The binder covered a mixed surface on a bacterial Thoeris anti-defense 2-like domain-containing protein: a lysine-rich loop, strands bearing tyrosines and aliphatic residues, and neighbouring helical segments.

Target sequence: MKEMTFGGALEALKAGKKVARTGWNGKGMYLYLADGKLLTQEIGDGSYPFTDSIVMKTADNRYCIGWLASQTDMLAEDWCIVK

Starting minibinder, 94 residues: GEEENEKKLSPAAIRHALTALRNLKKKLKEYEKKGDSAMVLKHLKNLYLIIGDKGYNKKFDEAFDKVEEYADKKDFKKVEKYVEELIKILEKAQ

The binder's second helix made most of the contacts, helped by helix 1, a loop and helix 3. All structures and binding changes described here were predicted by computer, and none was observed experimentally. Each mutant was compared with the parent sequence, meaning the best design up to that point. Edited residues always belong to the binder.

## Mutant 1: T19N, H43M, Y48V

Thr19 touched target Glu42, and His43 target Leu38. Tyr48 hydrogen-bonded to target Lys18 and lay against Tyr30 and Tyr32. This form was predicted to perform far worse than the parent sequence. No reliable complex emerged, so the loss of the tyrosine's contacts was only one possible cause.

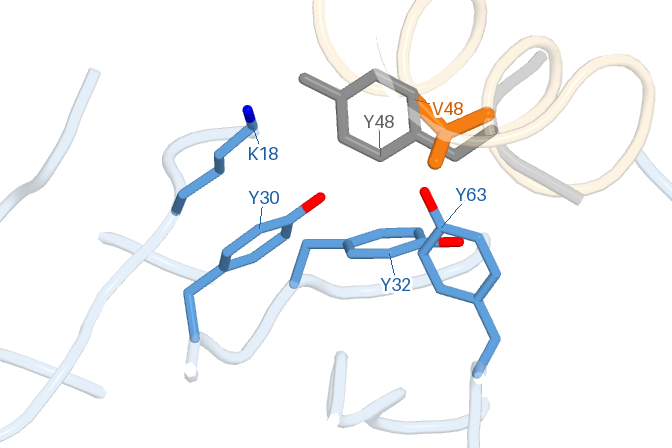
Y48V is shown with the old side chain in gray, the new one in orange, and target Lys18, Tyr30, Tyr32 and Tyr63 in blue. In every panel, a dashed line is a polar contact in that particular model; only those that persist from model to model count as bonds in the text.

## Mutant 2: N23L, Y48A, A63S

Asn23 grazed target Gln41 and Glu42, Tyr48 engaged target Lys18, Tyr30 and Tyr32, and Ala63 had no steady partner. The prediction was that these edits strengthened binding, and all three entered the parent sequence.

Leu23 settled against target Gln41, while Ala48 only brushed target Tyr32 and Tyr63. The backbone of binder Lys45 gained a hydrogen bond to target Tyr32. Binder Asn46 reached target Glu42, though binder His16 lost its bond to that residue's backbone. Removing the bulky ring may have let helix 2 seat better, but no edit was tested alone.

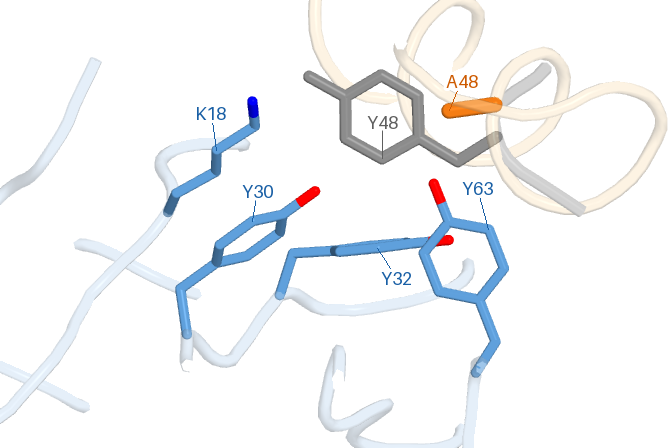
Y48A is shown beside target Lys18, Tyr30, Tyr32 and Tyr63.

## Mutant 3: A20K, K45I

Ala20 rested on target Glu42. Lys45, in helix 2, hydrogen-bonded to the target's Gly16 backbone and ran along Lys18 and Tyr32. Set against the parent sequence, this was a far weaker predicted binder, with no dependable pose. Isoleucine could not supply that side-chain bond, and Lys20 may have been crowded.

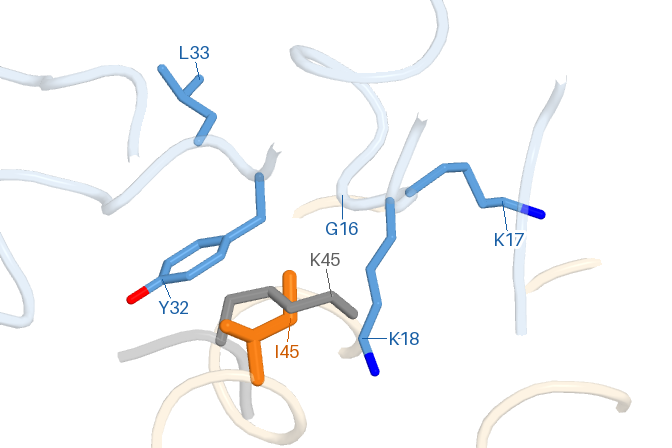
K45I is shown near target Gly16, Lys18 and Tyr32.

## Mutant 4: G35N, K45Y

Gly35, in a loop, had no steady target contact, while Lys45 bonded to target Gly16. The mutant was computationally classed as affinity-reducing. Tyr45 still lay against target Lys18 and Tyr32 but lacked the Gly16 bond. That loss, among others, may have outweighed a new salt bridge from binder Glu68 to target Lys18.

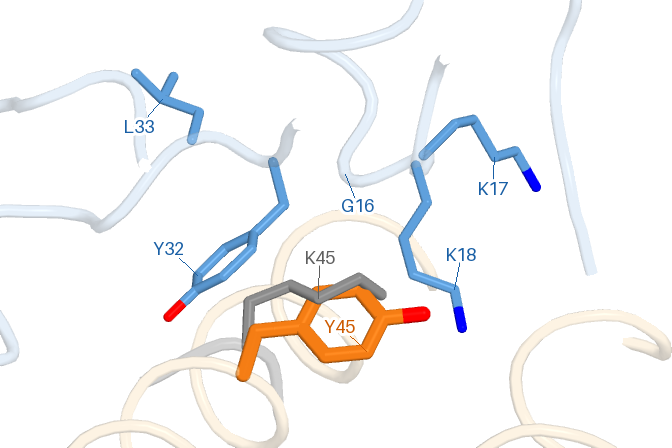
K45Y is shown near target Gly16, Lys18 and Tyr32.

## Mutant 5: T19W, K42H, K45H

Thr19 touched target Glu42, while Lys42 and Lys45 bonded to the target backbone at Lys14 and Gly16, respectively. Under these edits, the modelled interface became weaker. Trp19 added a bond to the target's Gln41 backbone and His42 kept the Lys14 bond, but His45 lost Gly16 and Lys18. Binder Leu23, Met39 and Leu41 also shed contacts, suggesting a poorer overall fit.

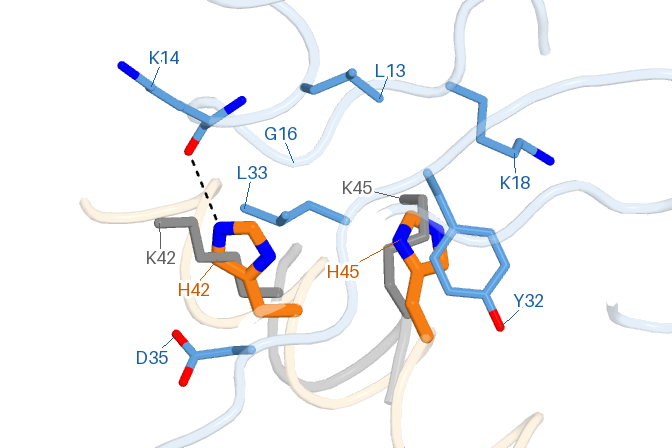
K42H and K45H are shown with target Lys14, Gly16, Tyr32 and Asp35.

## Mutant 6: H43N, K45L

His43 sat on target Leu38, and Lys45 spanned target Gly16, Lys18 and Tyr32. For predicted binding, the pair was detrimental. Both replacements kept those neighbours, but position 45 no longer hydrogen-bonded to Gly16 or Tyr32. Hydrophobic contact alone was apparently a poor substitute.

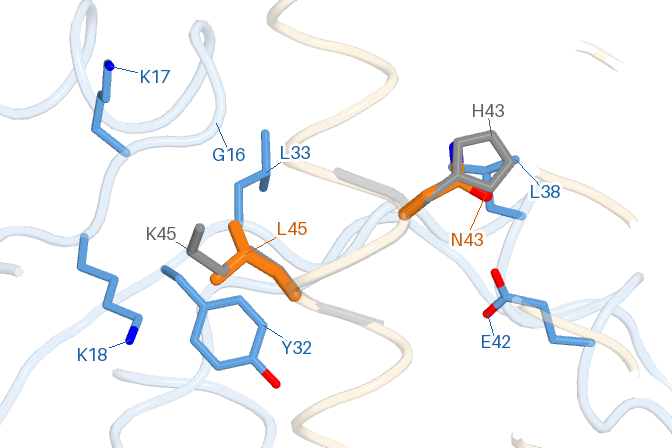
K45L and H43N are shown with target Gly16, Lys18, Tyr32 and Leu38.

## Mutant 7: A20G, D72I

Ala20 met target Glu42, and Asp72 in helix 3 formed a salt bridge with target Lys17. This form performed far worse than the parent sequence in the prediction. Gly20 hardly reached Glu42, Ile72 found no partner, and binder Leu41 and Lys45 each lost an interaction. Both the missing charge pair and glycine's tendency to loosen helices could have contributed.

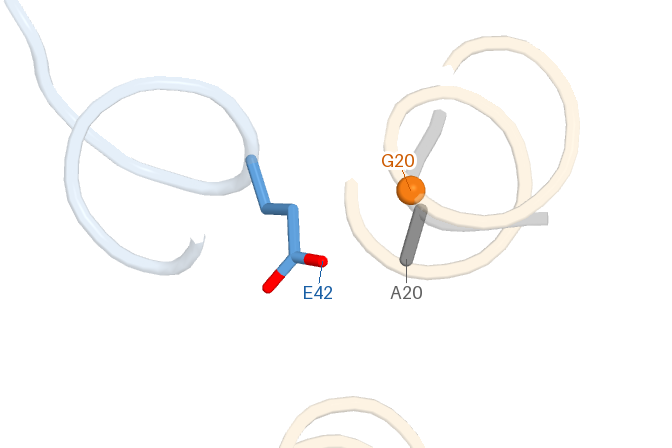
A20G is shown next to target Glu42.

## Mutant 8: H16R, H43R, K45T

His16 touched target Ile43, His43 touched target Leu38, and Lys45 bonded to target Gly16. The edits were expected to weaken binding greatly. Arg16 bonded to the target's Glu42 backbone and Arg43 stayed on Leu38, but Thr45 retained only target Tyr32. Binder Asn46 also lost its bond to Glu42. Threonine's short reach was a plausible part of the problem.

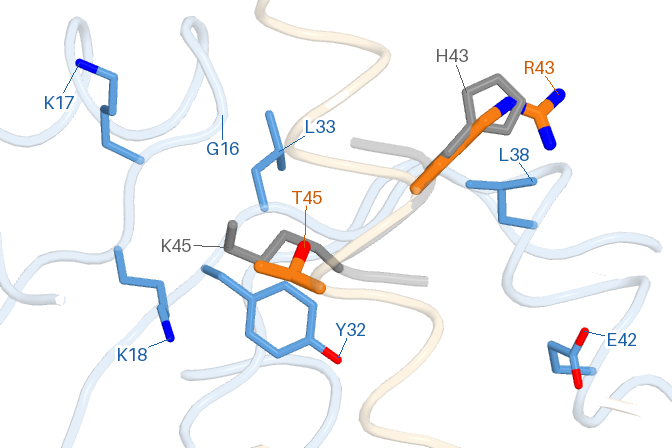
K45T and H43R are shown with target Gly16, Tyr32, Leu38 and Glu42.

## Mutant 9: K27T, L41I, A48G

Leu41 lay on target Gly16 and Lys17. Lys27 skimmed target Gln41, as Ala48 did target Tyr32 and Tyr63. Compared with the parent sequence, this was a much weaker predicted binder, and it could not be placed reliably. All three replacements are poorer helix formers, which may have mattered.

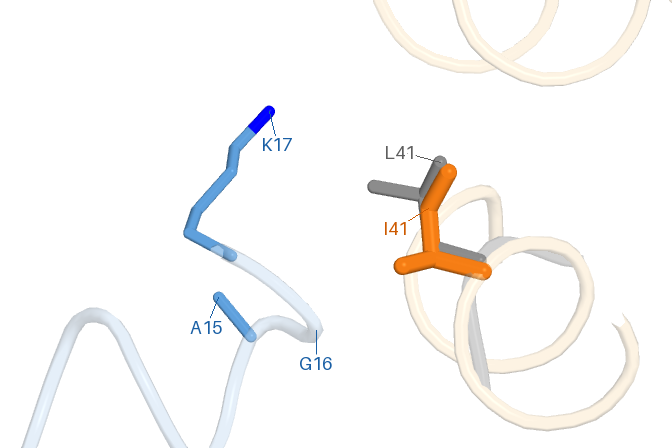
L41I is shown beside target Ala15, Gly16 and Lys17.

## Mutant 10: L23T, L49I, D53E

Leu23 touched target Gln41, and Leu49 nestled among target Leu39, Val55, Tyr63 and Ile65. Asp53, in a loop, paired with target Lys18 and hydrogen-bonded to Tyr30 and Tyr63. The computed verdict was strongly affinity-reducing, with no trustworthy pose. Two edits were conservative, so exact shape may have counted, although L23T could also have been responsible.

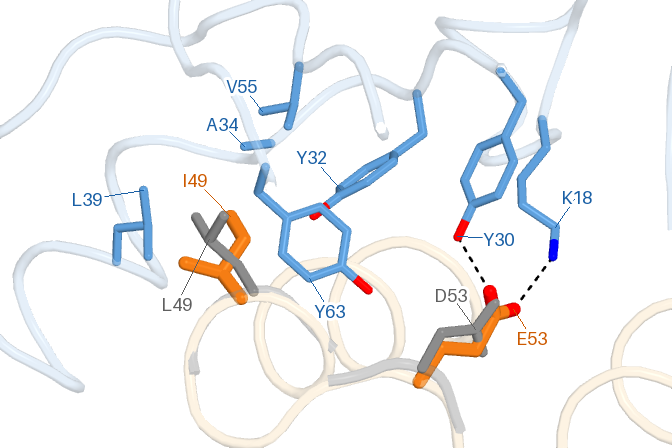
L49I and D53E are shown with target Lys18, Tyr30, Val55 and Tyr63.

## Mutant 11: H43L, A48Y, L49W

His43 contacted target Leu38, Ala48 grazed target Tyr32 and Tyr63, and Leu49 occupied the hydrophobic patch around target Val55. With these edits, the predicted interface became far weaker and had no clear geometry. Two adjacent large rings may have held helix 2 off the surface.

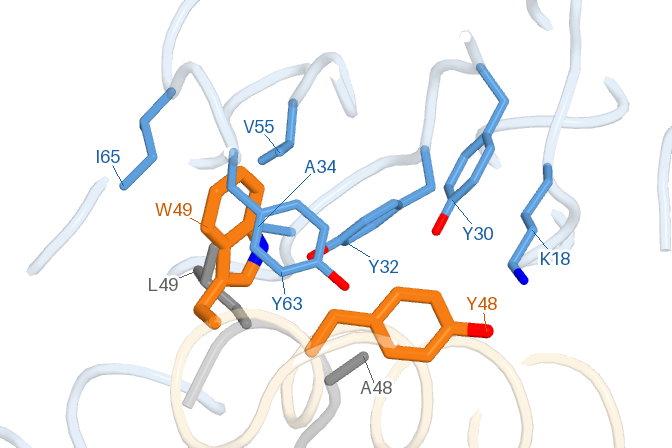
L49W and A48Y are overlaid on the parent sequence's pose, near target Tyr32, Val55, Tyr63 and Ile65.

## Mutant 12: K42R, N46K, D53Y

Lys42 bonded to the target's Lys14 backbone, Asn46 to its Asp35 backbone and Glu42, and Asp53 to its Lys18, Tyr30 and Tyr63. The combination was highly detrimental to predicted binding, and no convincing complex formed. Added bulk and a more positive charge near the target's lysines probably disrupted these polar contacts.

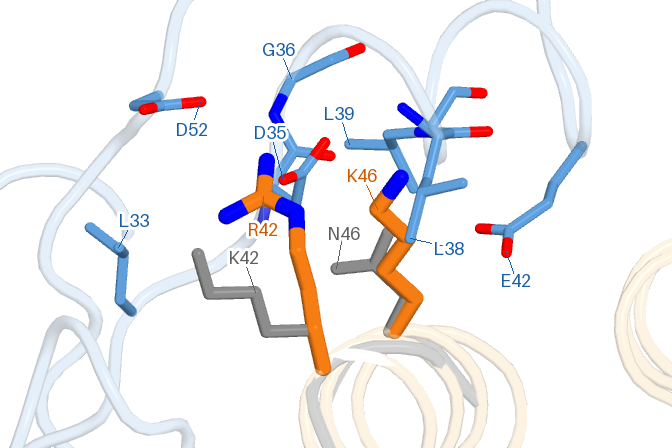
N46K and K42R are overlaid on the parent sequence's pose, near target Asp35, Leu39 and Glu42.

## Mutant 13: L23N, F60R

Leu23 leaned on target Gln41, while Phe60 in helix 3 had no steady target contact. This form was computed to fare far worse than the parent sequence. Neither new residue engaged the target, and contacts elsewhere were both gained and lost, leaving the size of the drop unexplained. Arg60 might have disturbed the binder's own fold.

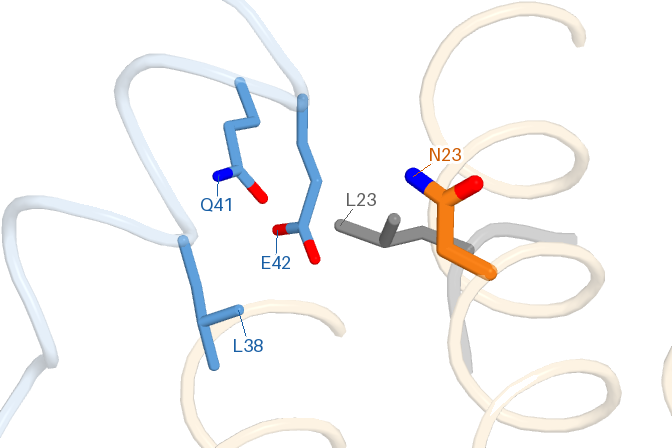
L23N is shown with target Leu38, Gln41 and Glu42.

## Mutant 14: K45I, N46F

Lys45 and Asn46 bonded to the target backbone at Gly16 and Asp35, respectively. The forecast was that these edits sharply weakened binding. No reliable pose was found, plausibly because neither nonpolar side chain could satisfy those backbone groups.

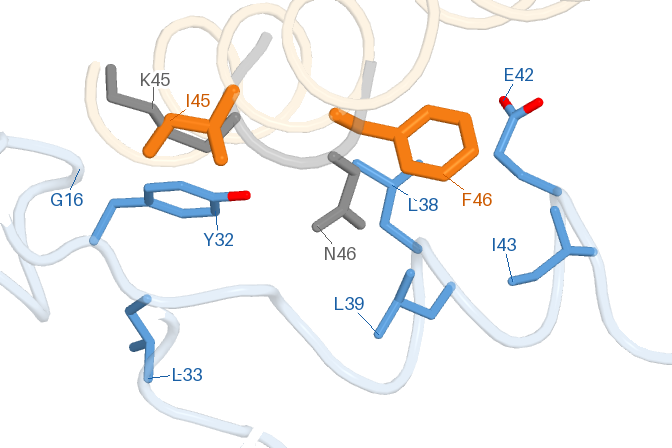
N46F and K45I are shown with target Gly16, Tyr32, Leu39 and Glu42.

## Mutant 15: L41F, L49E

Leu41 covered target Gly16 and Lys17, and Leu49 sat in the target's hydrophobic patch. Beside the parent sequence, this was modelled as a far weaker binder, with its placement uncertain. Burying glutamate's charge was a likely cost, though Phe41 could have added to it.

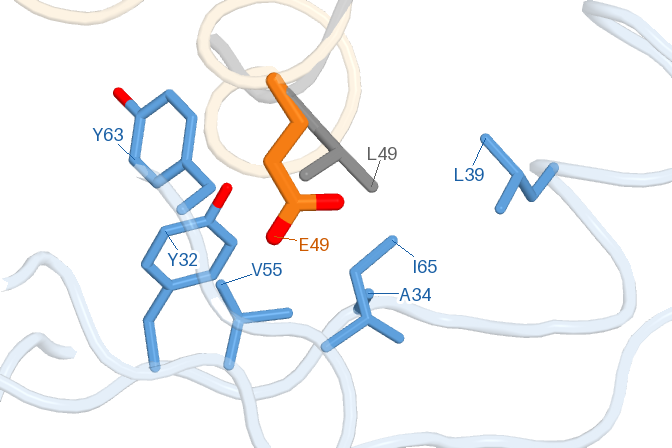
L49E is overlaid on the parent sequence's pose, among target Leu39, Val55, Tyr63 and Ile65.

## Mutant 16: K45V, L49V, D53E

Lys45 reached target Gly16, Leu49 the hydrophobic patch, and Asp53 target Lys18, Tyr30 and Tyr63. The prediction classed this mutant as strongly affinity-reducing. Glu53 preserved the aspartate's interactions, but both valines touched only target Tyr32. They seemed too short to do the jobs of lysine and leucine.

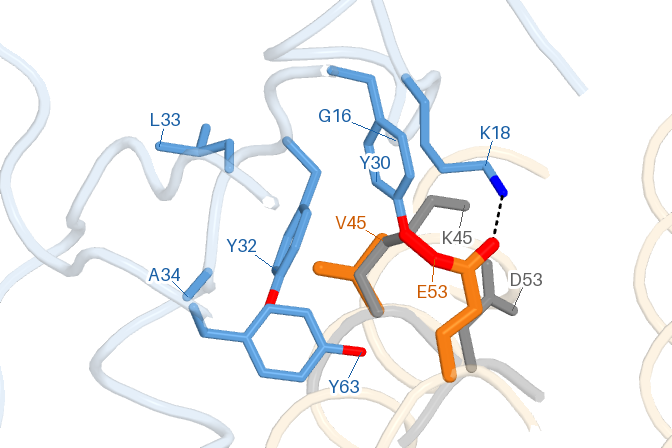
K45V and D53E are shown with target Gly16, Lys18, Tyr30, Tyr32 and Tyr63.

## Mutant 17: N46Y, A48V

Asn46 bonded to target Asp35 and Glu42 and touched Leu39, while Ala48 brushed target Tyr32 and Tyr63. Under these edits, the computed interface became much weaker, with no settled pose. Larger side chains may have crowded the contact face of helix 2 while sacrificing asparagine's bonds.

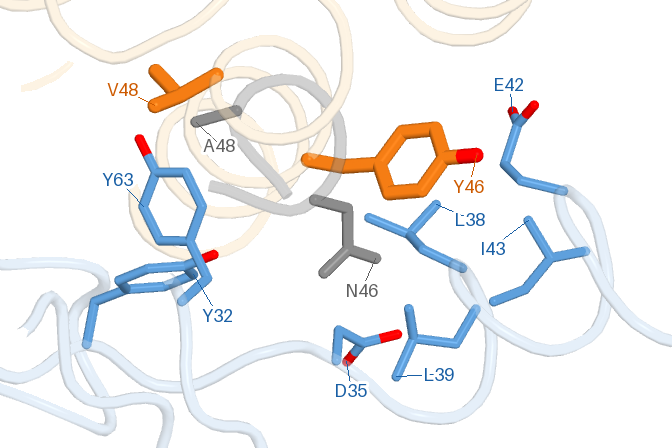
N46Y and A48V are shown with target Tyr32, Asp35, Glu42 and Tyr63.

## Mutant 18: K45R, L86M

Lys45 bonded to target Gly16 and lay along Lys18 and Tyr32, while Leu86 in helix 4 had no steady target contact. For predicted binding, the pair was beneficial, and both edits joined the parent sequence.

Arg45 kept all of lysine's interactions, despite sitting close to the like charge of target Lys18. Met86 made no steady contact, and the backbone of binder Asp53 lost its bond to target Tyr63. Arginine's long chain and hydrogen-donating tip probably suited the site, but the contacts did not explain the gain, and Met86 may have shared in it.

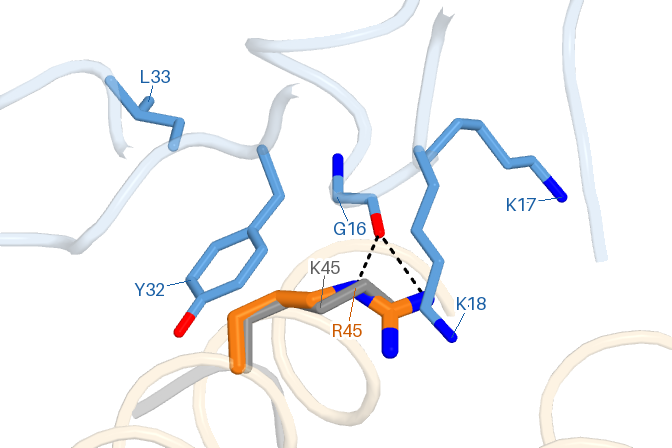
K45R is shown near target Gly16, Lys18 and Tyr32.

## Mutant 19: R45A, L49K

Arg45 engaged target Gly16, Lys18 and Tyr32, and Leu49 touched target Val55, Tyr63 and Ile65. This form was predicted to do far worse than the parent sequence and gave no credible complex. It probably suffered from losing the Gly16 bond while pushing a charge into the hydrophobic patch.

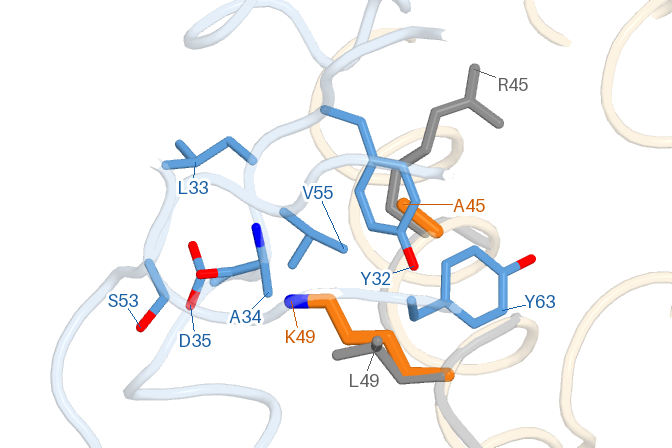
L49K and R45A are overlaid on the parent sequence's pose, near target Tyr32, Val55 and Tyr63.

## What the predictions favored

The best design was mutant 18, which carried N23L, K45R, Y48A, A63S and L86M. It was predicted to bind better than the start, with a confidently modelled interface.

Final sequence: GEEENEKKLSPAAIRHALTALRLLKKKLKEYEKKGDSAMVLKHLRNLALIIGDKGYNKKFDESFDKVEEYADKKDFKKVEKYVEEMIKILEKAQ

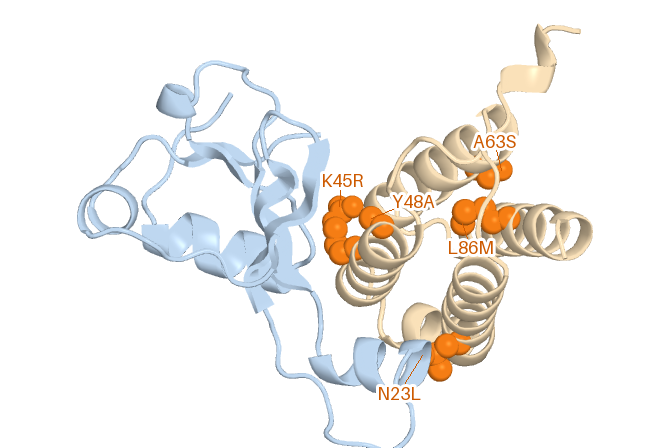
The final complex is shown with the target in pale blue, the binder in pale orange, and side chains that differ from the start as orange spheres.

Every mutant combined edits, so preferences at single positions are inferences. The predictions favored an interface carried by binder helix 2. Position 45 did best with a long hydrogen-bond donor, arginine or lysine, that reached the target's Gly16 backbone while lying along Tyr32. Leucine suited position 49, against target Val55, Tyr63 and Ile65. Asparagine at 46 and lysine at 42 secured the target backbone at Asp35 and Lys14, and the best designs had a small, helix-friendly alanine at 48.

Around that core, the predictions favored keeping acidic binder residues at 53 and 72, opposite target Lys18 and Lys17. On helix 1, Ala20 and Leu23 supplied packing against target Glu42 and Gln41.

They disfavored mutants with short, nonpolar or aromatic residues at binder position 45, bulky ones at 46, or charged, beta-branched or oversized ones at 49. Mutants that put glycine into the contacting helices also had much weaker predicted binding.